Side chain swaps in a minibinder against a DUF3168 protein

The target is a DUF3168 domain-containing protein from Actinomycetes, or possibly one domain of it: MLVQQDAPQMVRVALRSAFPDLRVVSELPDSWASASAPVVTVISAGTPLSSVPWAREQVLVTAYAGEEPTARQIVAKVDAYLIDPVRPHGMLVTPAAGPDIVRDRDLGCFLGATTVQVATQRR

The starting minibinder: SHEIRKEFDRVMDSGDIDLIREFYQKVVDLIKDIFFKAERLLDQLEQARADGDEKKAERLQKKLDRLFERFEELQDMADELRAVIKAN

This is the structural model for those sequences.
Amino acid sequence: MLVQQDAPQMVRVALRSAFPDLRVVSELPDSWASASAPVVTVISAGTPLSSVPWAREQVLVTAYAGEEPTARQIVAKVDAYLIDPVRPHGMLVTPAAGPDIVRDRDLGCFLGATTVQVATQRR
Amino acid sequence: SHEIRKEFDRVMDSGDIDLIREFYQKVVDLIKDIFFKAERLLDQLEQARADGDEKKAERLQKKLDRLFERFEELQDMADELRAVIKAN
């Protein structure tokens, strides 16, 4: 039985290693506020197509920051790292939707978001 | 793989930072070439499965698995080379 790997977790591990000062999590903490230090969330956006024994999962990476330049800088660095073939191990990462900046009026903050496709061998 | 691993060992043993930087670029270029081939194979594999061509899908799958193993080996070499370059 060949099982799809946890691509969001693989991305979180890679980003924590590459950016040790960056807080990378699976969901935004309830206590996070616009005055807090930036947080990057990494979650699955689904697996639209897969071929056995390979899966291609979409992974959404979102940087939360109180100021727009901060969110923009973080998402640009993260995106560039992930789509560089030399850097992420164990996966083939390609762009799905490029970096975008969005204001979150409810949180009073800015989001830098990018989506990548992560192809992994089922194991 | 055997030849590039031998060259890696020679370059690392040399302690010559200029040779290490040069070889690092060679490894990076190889990684990029293999990445493009692997992505194209993955697209072809997905198409073969959509077409119901299971024999072609099996051949493509094996080729992709071998290429990906080589891809990961070169990424490991790049990490080691980069660590030395960063230390100097």

The structures and effects described here are a structural model's predictions, plausible but never measured.

The first mutant, with histidine in place of Lys32 in the binder's second helix, was predicted to strengthen binding. Lysine had only grazed the target's Pro85, whereas histidine rested against it, perhaps because a flat ring suits proline. This became the running best.

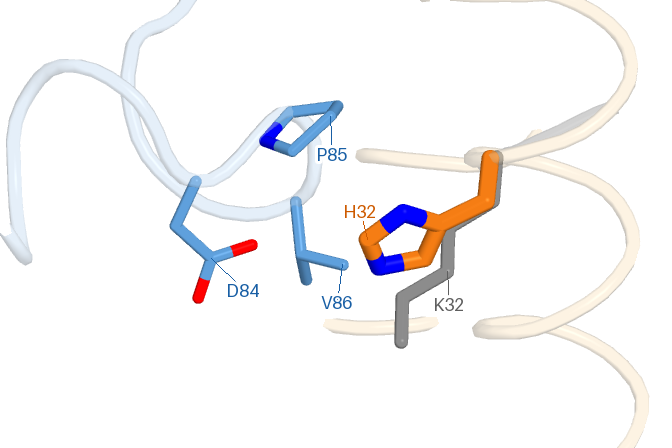
Histidine in place of Lys32 near the target's Asp84, Pro85 and Val86, with the old side chain gray, the new one orange and target residues blue. Only one of the repeated predictions is pictured each time, with dashes for its possible hydrogen bonds; the description keeps to bonds found in a majority of the models.

Glutamate in place of Ala38, in the same helix, was predicted to weaken binding greatly. Alanine had sat against the target's Leu92, where a larger, charged group probably did not fit. The mutant could not be placed on the target with confidence.

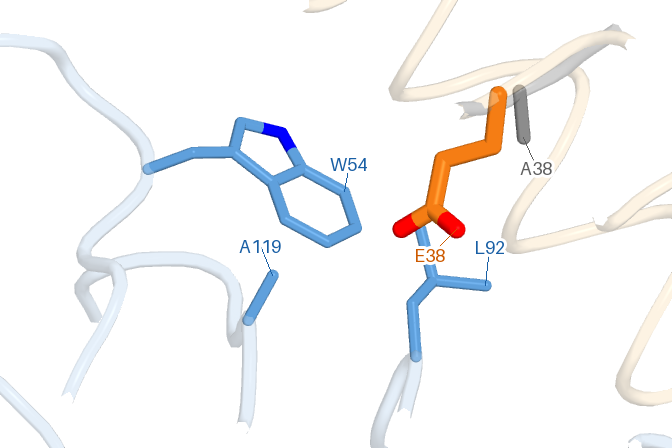
Glutamate in place of Ala38, overlaid on the earlier design's pose, with the target's Trp54, Leu92 and Ala119.

Arginine in place of Glu39, together with leucine in place of Phe71 in the third helix, weakened predicted binding. Arginine still touched the target's Thr94, but replaced a salt bridge to its Arg56 with a like charge. Leucine lost the phenyl ring's contact with the target's Pro85 and hardly reached Leu92. Either swap could have been responsible.

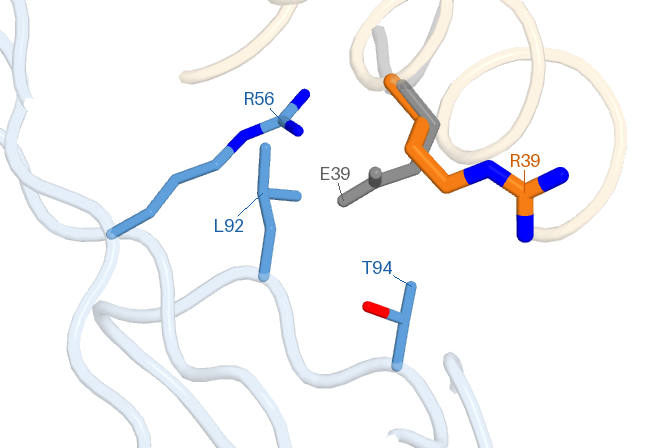
Arginine in place of Glu39, with the target's Arg56, Leu92 and Thr94.

With valine in place of Gln75, in the third helix, binding was predicted to be much weaker. Glutamine had hydrogen-bonded to the target's backbone at Pro85 and Pro88 and leaned on His89. Valine's side chain cannot form such bonds, which may be why no reliable binding position emerged.

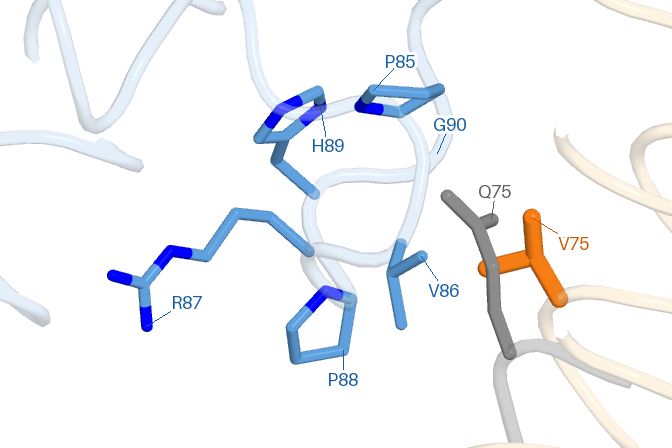
Valine in place of Gln75, beside the target's loop from Pro85 to Gly90.

Phenylalanine in place of Ile31 and serine in place of Asp65 were together predicted to weaken binding sharply. Isoleucine had nestled against the target's Pro85 and Val86, while aspartate had hydrogen-bonded to its Trp54 and Gln121. Crowding by the ring or serine's shorter reach might have been to blame, but the modelled complex was too uncertain to say.

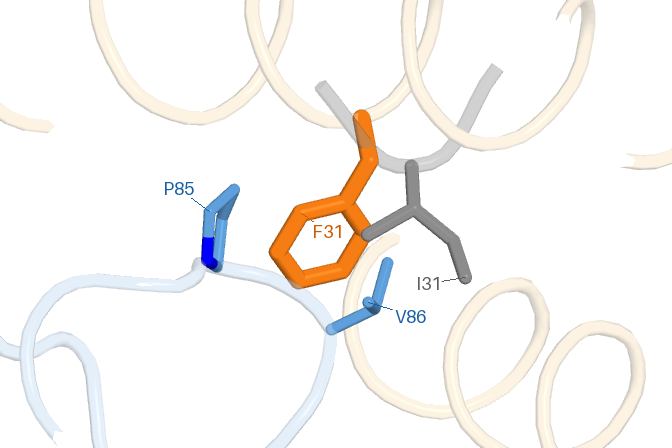
Phenylalanine in place of Ile31, with the target's Pro85 and Val86.

Tyrosine in place of Phe68, in the third helix, also weakened predicted binding greatly. Phenylalanine had lain among the target's Trp54, Gly90, Met91, Leu92 and Gln121. Tyrosine kept Trp54 and hydrogen-bonded to the Gly90 backbone, but let go of Met91, Leu92 and Gln121. This largely nonpolar site seemed to accommodate a polar group poorly.

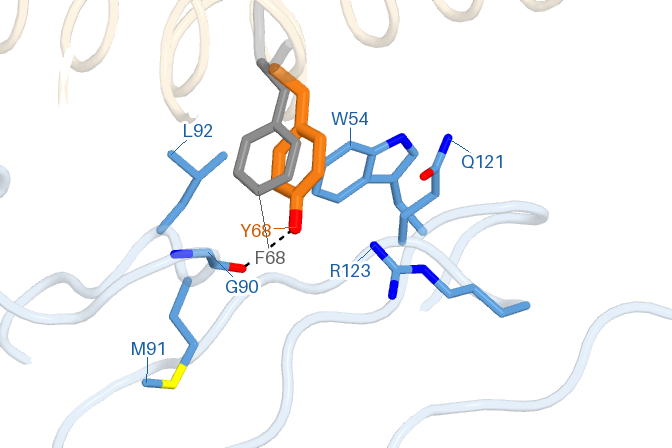
Tyrosine in place of Phe68, among the target's Trp54, Gly90, Met91, Leu92, Gln121 and Arg123.

A large predicted loss of binding followed from histidine in place of Glu72, a turn further along. Both residues merely brushed the target's loop around Gly90, so their own contacts explained little. Elsewhere, the binder's Glu39 lost its salt bridge, and its Phe68 and Phe71 lost contact with the target's Met91 and Leu92, respectively.

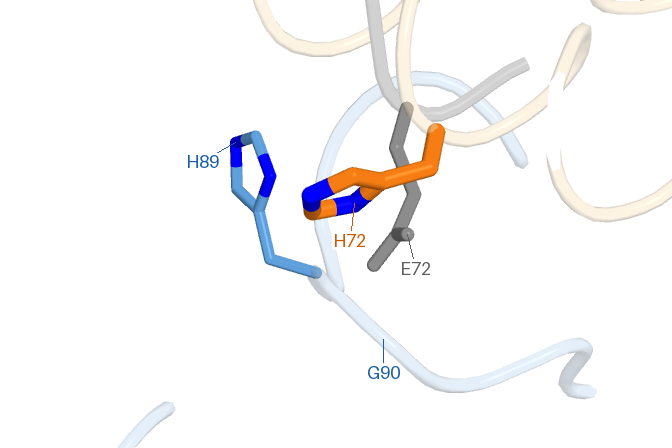
Histidine in place of Glu72, near the target's His89 and Gly90.

Threonine in place of Arg49, late in the second helix, was predicted to strengthen binding. Arginine had only skimmed the target's Val52 and Pro53. Threonine settled against its Ser51, and the binder's Leu45 gained contact with the target's Trp54, suggesting that the shorter side chain allowed a closer fit. This mutant, carrying His32 and Thr49, became the running best.

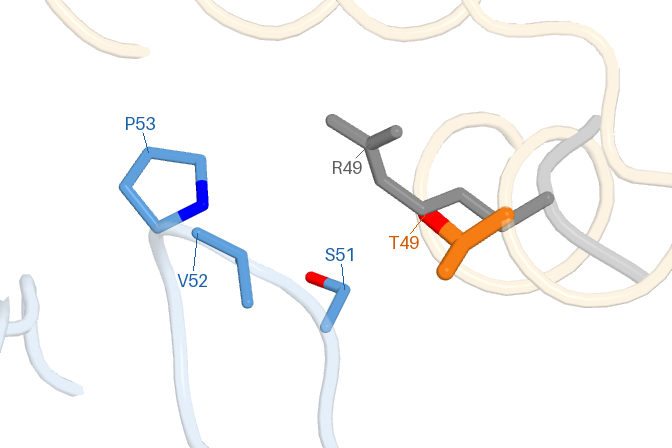
Threonine in place of Arg49, with the target's Ser51, Val52 and Pro53.

Isoleucine in place of Glu39, paired with lysine in place of Phe71, strengthened predicted binding further. Isoleucine gave up the salt bridge to the target's Arg56, but kept Thr94 and added nonpolar contact with Leu92. Lysine lay along the target's Pro85 and Leu92, as phenylalanine had, and also hydrogen-bonded to the Pro85 backbone. The binder's Gln75 shifted its bond from that proline to Val86, and its Glu72 gained one to the target's His89. Neither swap could be credited alone, and both joined the running best.

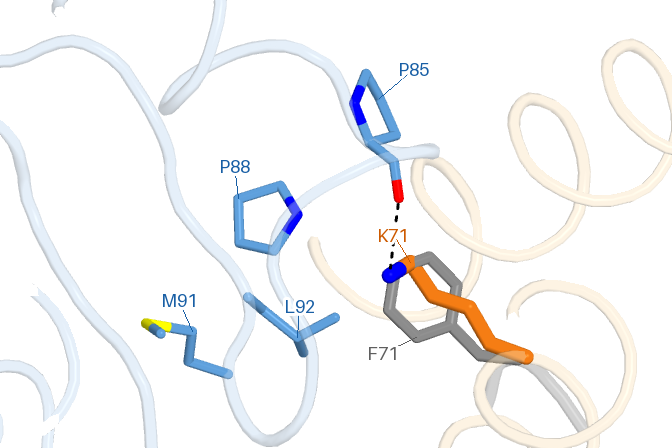
Lysine in place of Phe71, with the target's Pro85, Pro88, Met91 and Leu92.

Putting lysine back in place of His32 left predicted binding about the same. This time lysine also rested on the target's Pro85, so histidine's earlier advantage apparently depended on the surrounding design. The running best kept histidine.

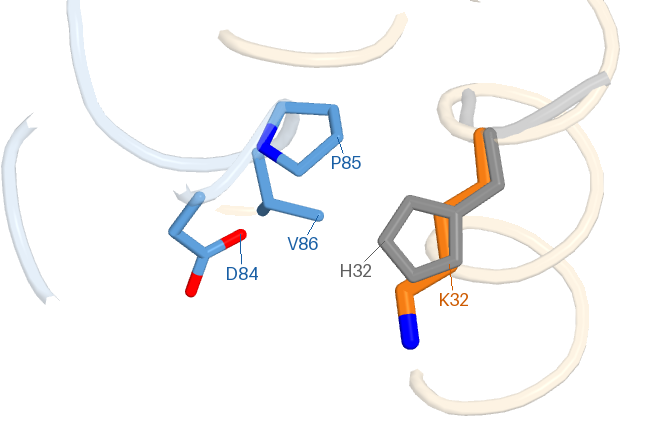
Lysine in place of His32, near the target's Asp84, Pro85 and Val86.

Tryptophan in place of Leu64, in the third helix, was predicted to weaken binding. It kept leucine's contact with the target's Trp54 and reached Leu92 and Gln121 too. However, the binder's Asp65 and Phe68 both lost their hold on Trp54, as though the bulky ring had displaced its neighbors.

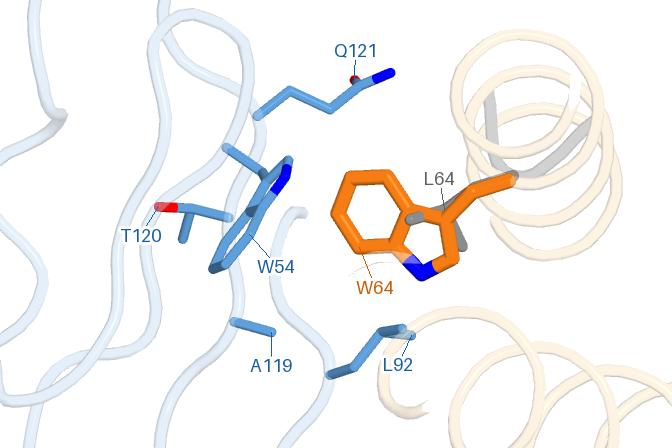
Tryptophan in place of Leu64, with the target's Trp54, Leu92, Ala119, Thr120 and Gln121.

Predicted binding weakened greatly with histidine in place of Phe35 and aspartate in place of Phe68. Histidine kept the target's Pro85 and Leu92 but lost Val93 and Thr94. Aspartate made no lasting contact where phenylalanine had bridged the target's Trp54 and Leu92. Losing nonpolar surface was the likely cause, though each swap's share was unknown.

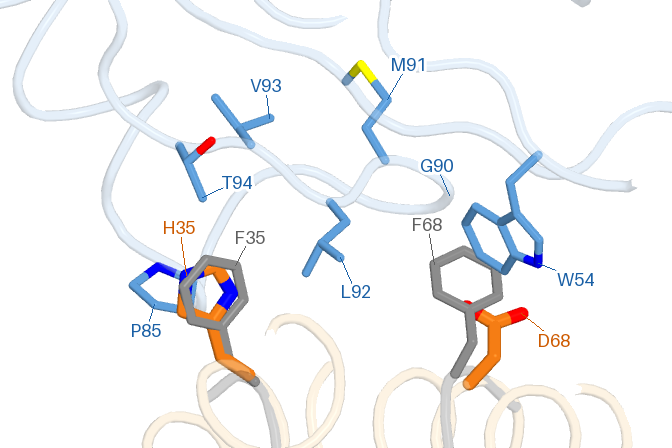
Histidine in place of Phe35 and aspartate in place of Phe68, with the target's Trp54, Pro85 and Gly90 through Thr94.

Glutamate in place of Ile31, in the second helix, was predicted to weaken binding substantially. It still touched the target's Val86 but lost Pro85, and its charge probably suited this nonpolar patch poorly.

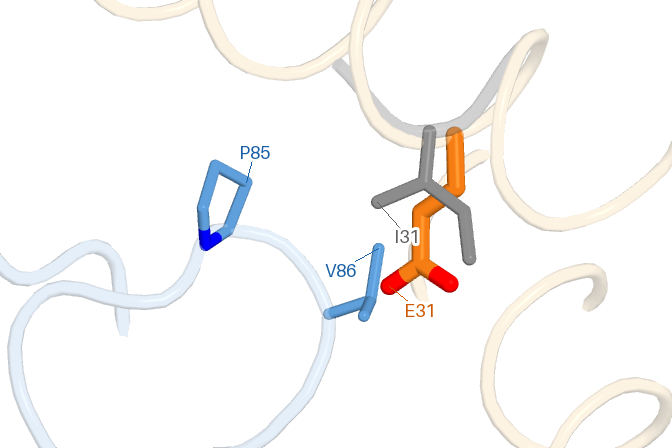
Glutamate in place of Ile31, with the target's Pro85 and Val86.

Valine in place of Ile31 made little difference to predicted binding. It preserved the contacts with the target's Pro85 and Val86, suggesting that a modest, branched nonpolar side chain was enough. Isoleucine stayed in the running best.

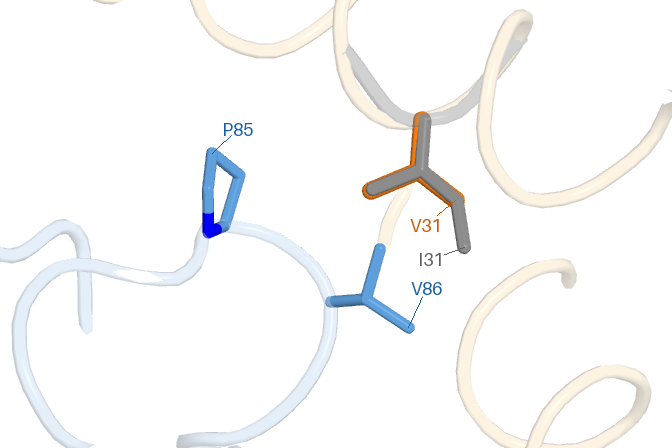
Valine in place of Ile31, with the target's Pro85 and Val86.

Valine in place of both Leu45 in the second helix and Ala78 in the third was predicted to weaken binding. Leucine had spanned the target's Ser51, Pro53 and Trp54, whereas valine scarcely reached Ser51. At position 78, alanine's faint contact with the target's Val86 disappeared. The shorter reach at 45 was a plausible cause, but was not tested alone.

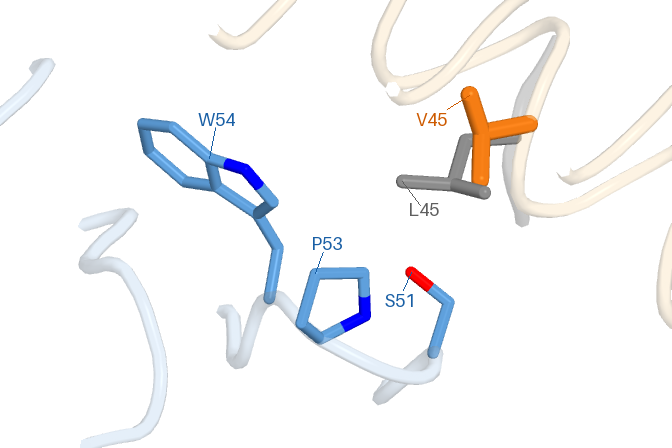
Valine in place of Leu45, with the target's Ser51, Pro53 and Trp54.

Serine in place of Asp79, in the third helix, weakened predicted binding. Aspartate had hydrogen-bonded to the target's His89, while serine, presumably too short, found no steady partner.

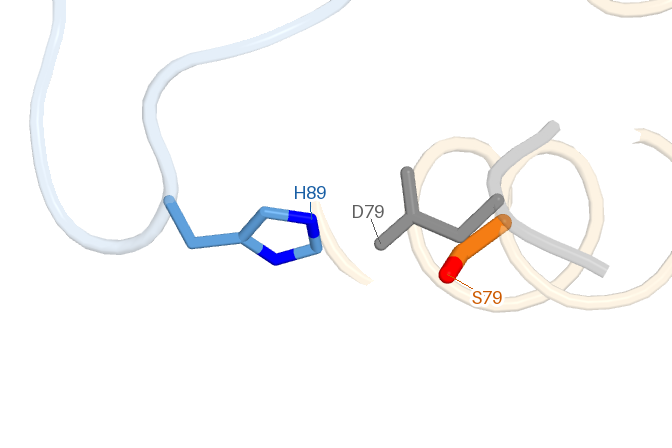
Serine in place of Asp79, near the target's His89.

Binding was also predicted to weaken with histidine in place of Gln75. Histidine kept the bond to the target's Pro88 backbone but traded the one at Val86 for Pro85. Meanwhile the binder's Lys71 lost its grip on that proline, and its Glu72 no longer bonded to the target's His89. Flexible glutamine seemed to fit this network better than a rigid ring.

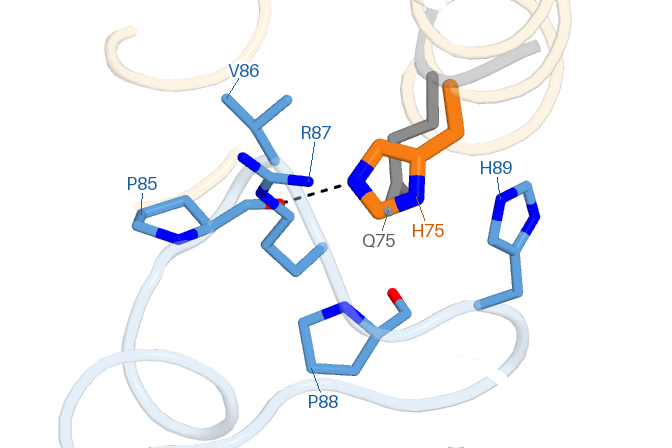
Histidine in place of Gln75, beside the target's loop from Pro85 to His89.

The best design overall carried His32, Ile39, Thr49 and Lys71, and was predicted to bind far more strongly than the starting one, with a confidently modelled interface: SHEIRKEFDRVMDSGDIDLIREFYQKVVDLIHDIFFKAIRLLDQLEQATADGDEKKAERLQKKLDRLFERKEELQDMADELRAVIKAN

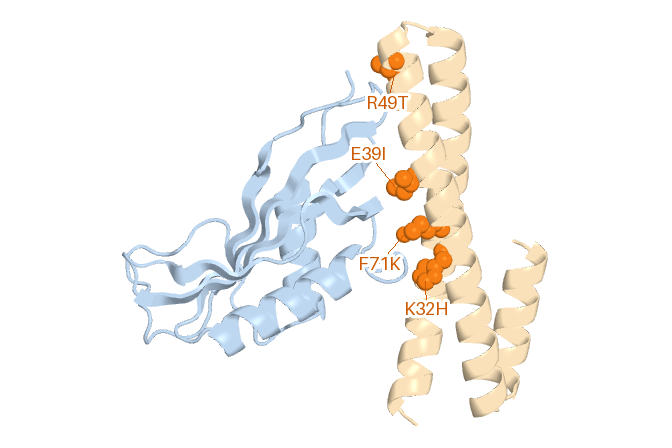
The final complex, with the target pale blue, the binder pale orange and the changed side chains as orange spheres.

Against this target, the predictions favored a nonpolar center covering its Trp54, Leu92 and Pro85. The binder supplied this with phenylalanine at 35 and 68, leucine at 42, 45 and 64, and isoleucine or valine at 31, with a small alanine at 38. Isoleucine at 39 and lysine at 71 were favored as a pair, as was threonine on its own at 49, while position 32 ultimately accepted histidine or lysine.

Around that center, the predictions favored polar side chains with the right reach: glutamine at 75 for the target's loop backbone, and glutamate at 72 and aspartate at 79 for its His89. The binder's Asp65 bonded to the target's Trp54 and Gln121, and its Asp43 and Glu46 paired with the target's Arg56, though none of these was tested alone. The predictions argued against negative charge at binder positions 31 and 38, a hydroxyl on the ring at 68, extra bulk at 64, and histidine at 72 or 75, where a swap came with lost contacts among its neighbors.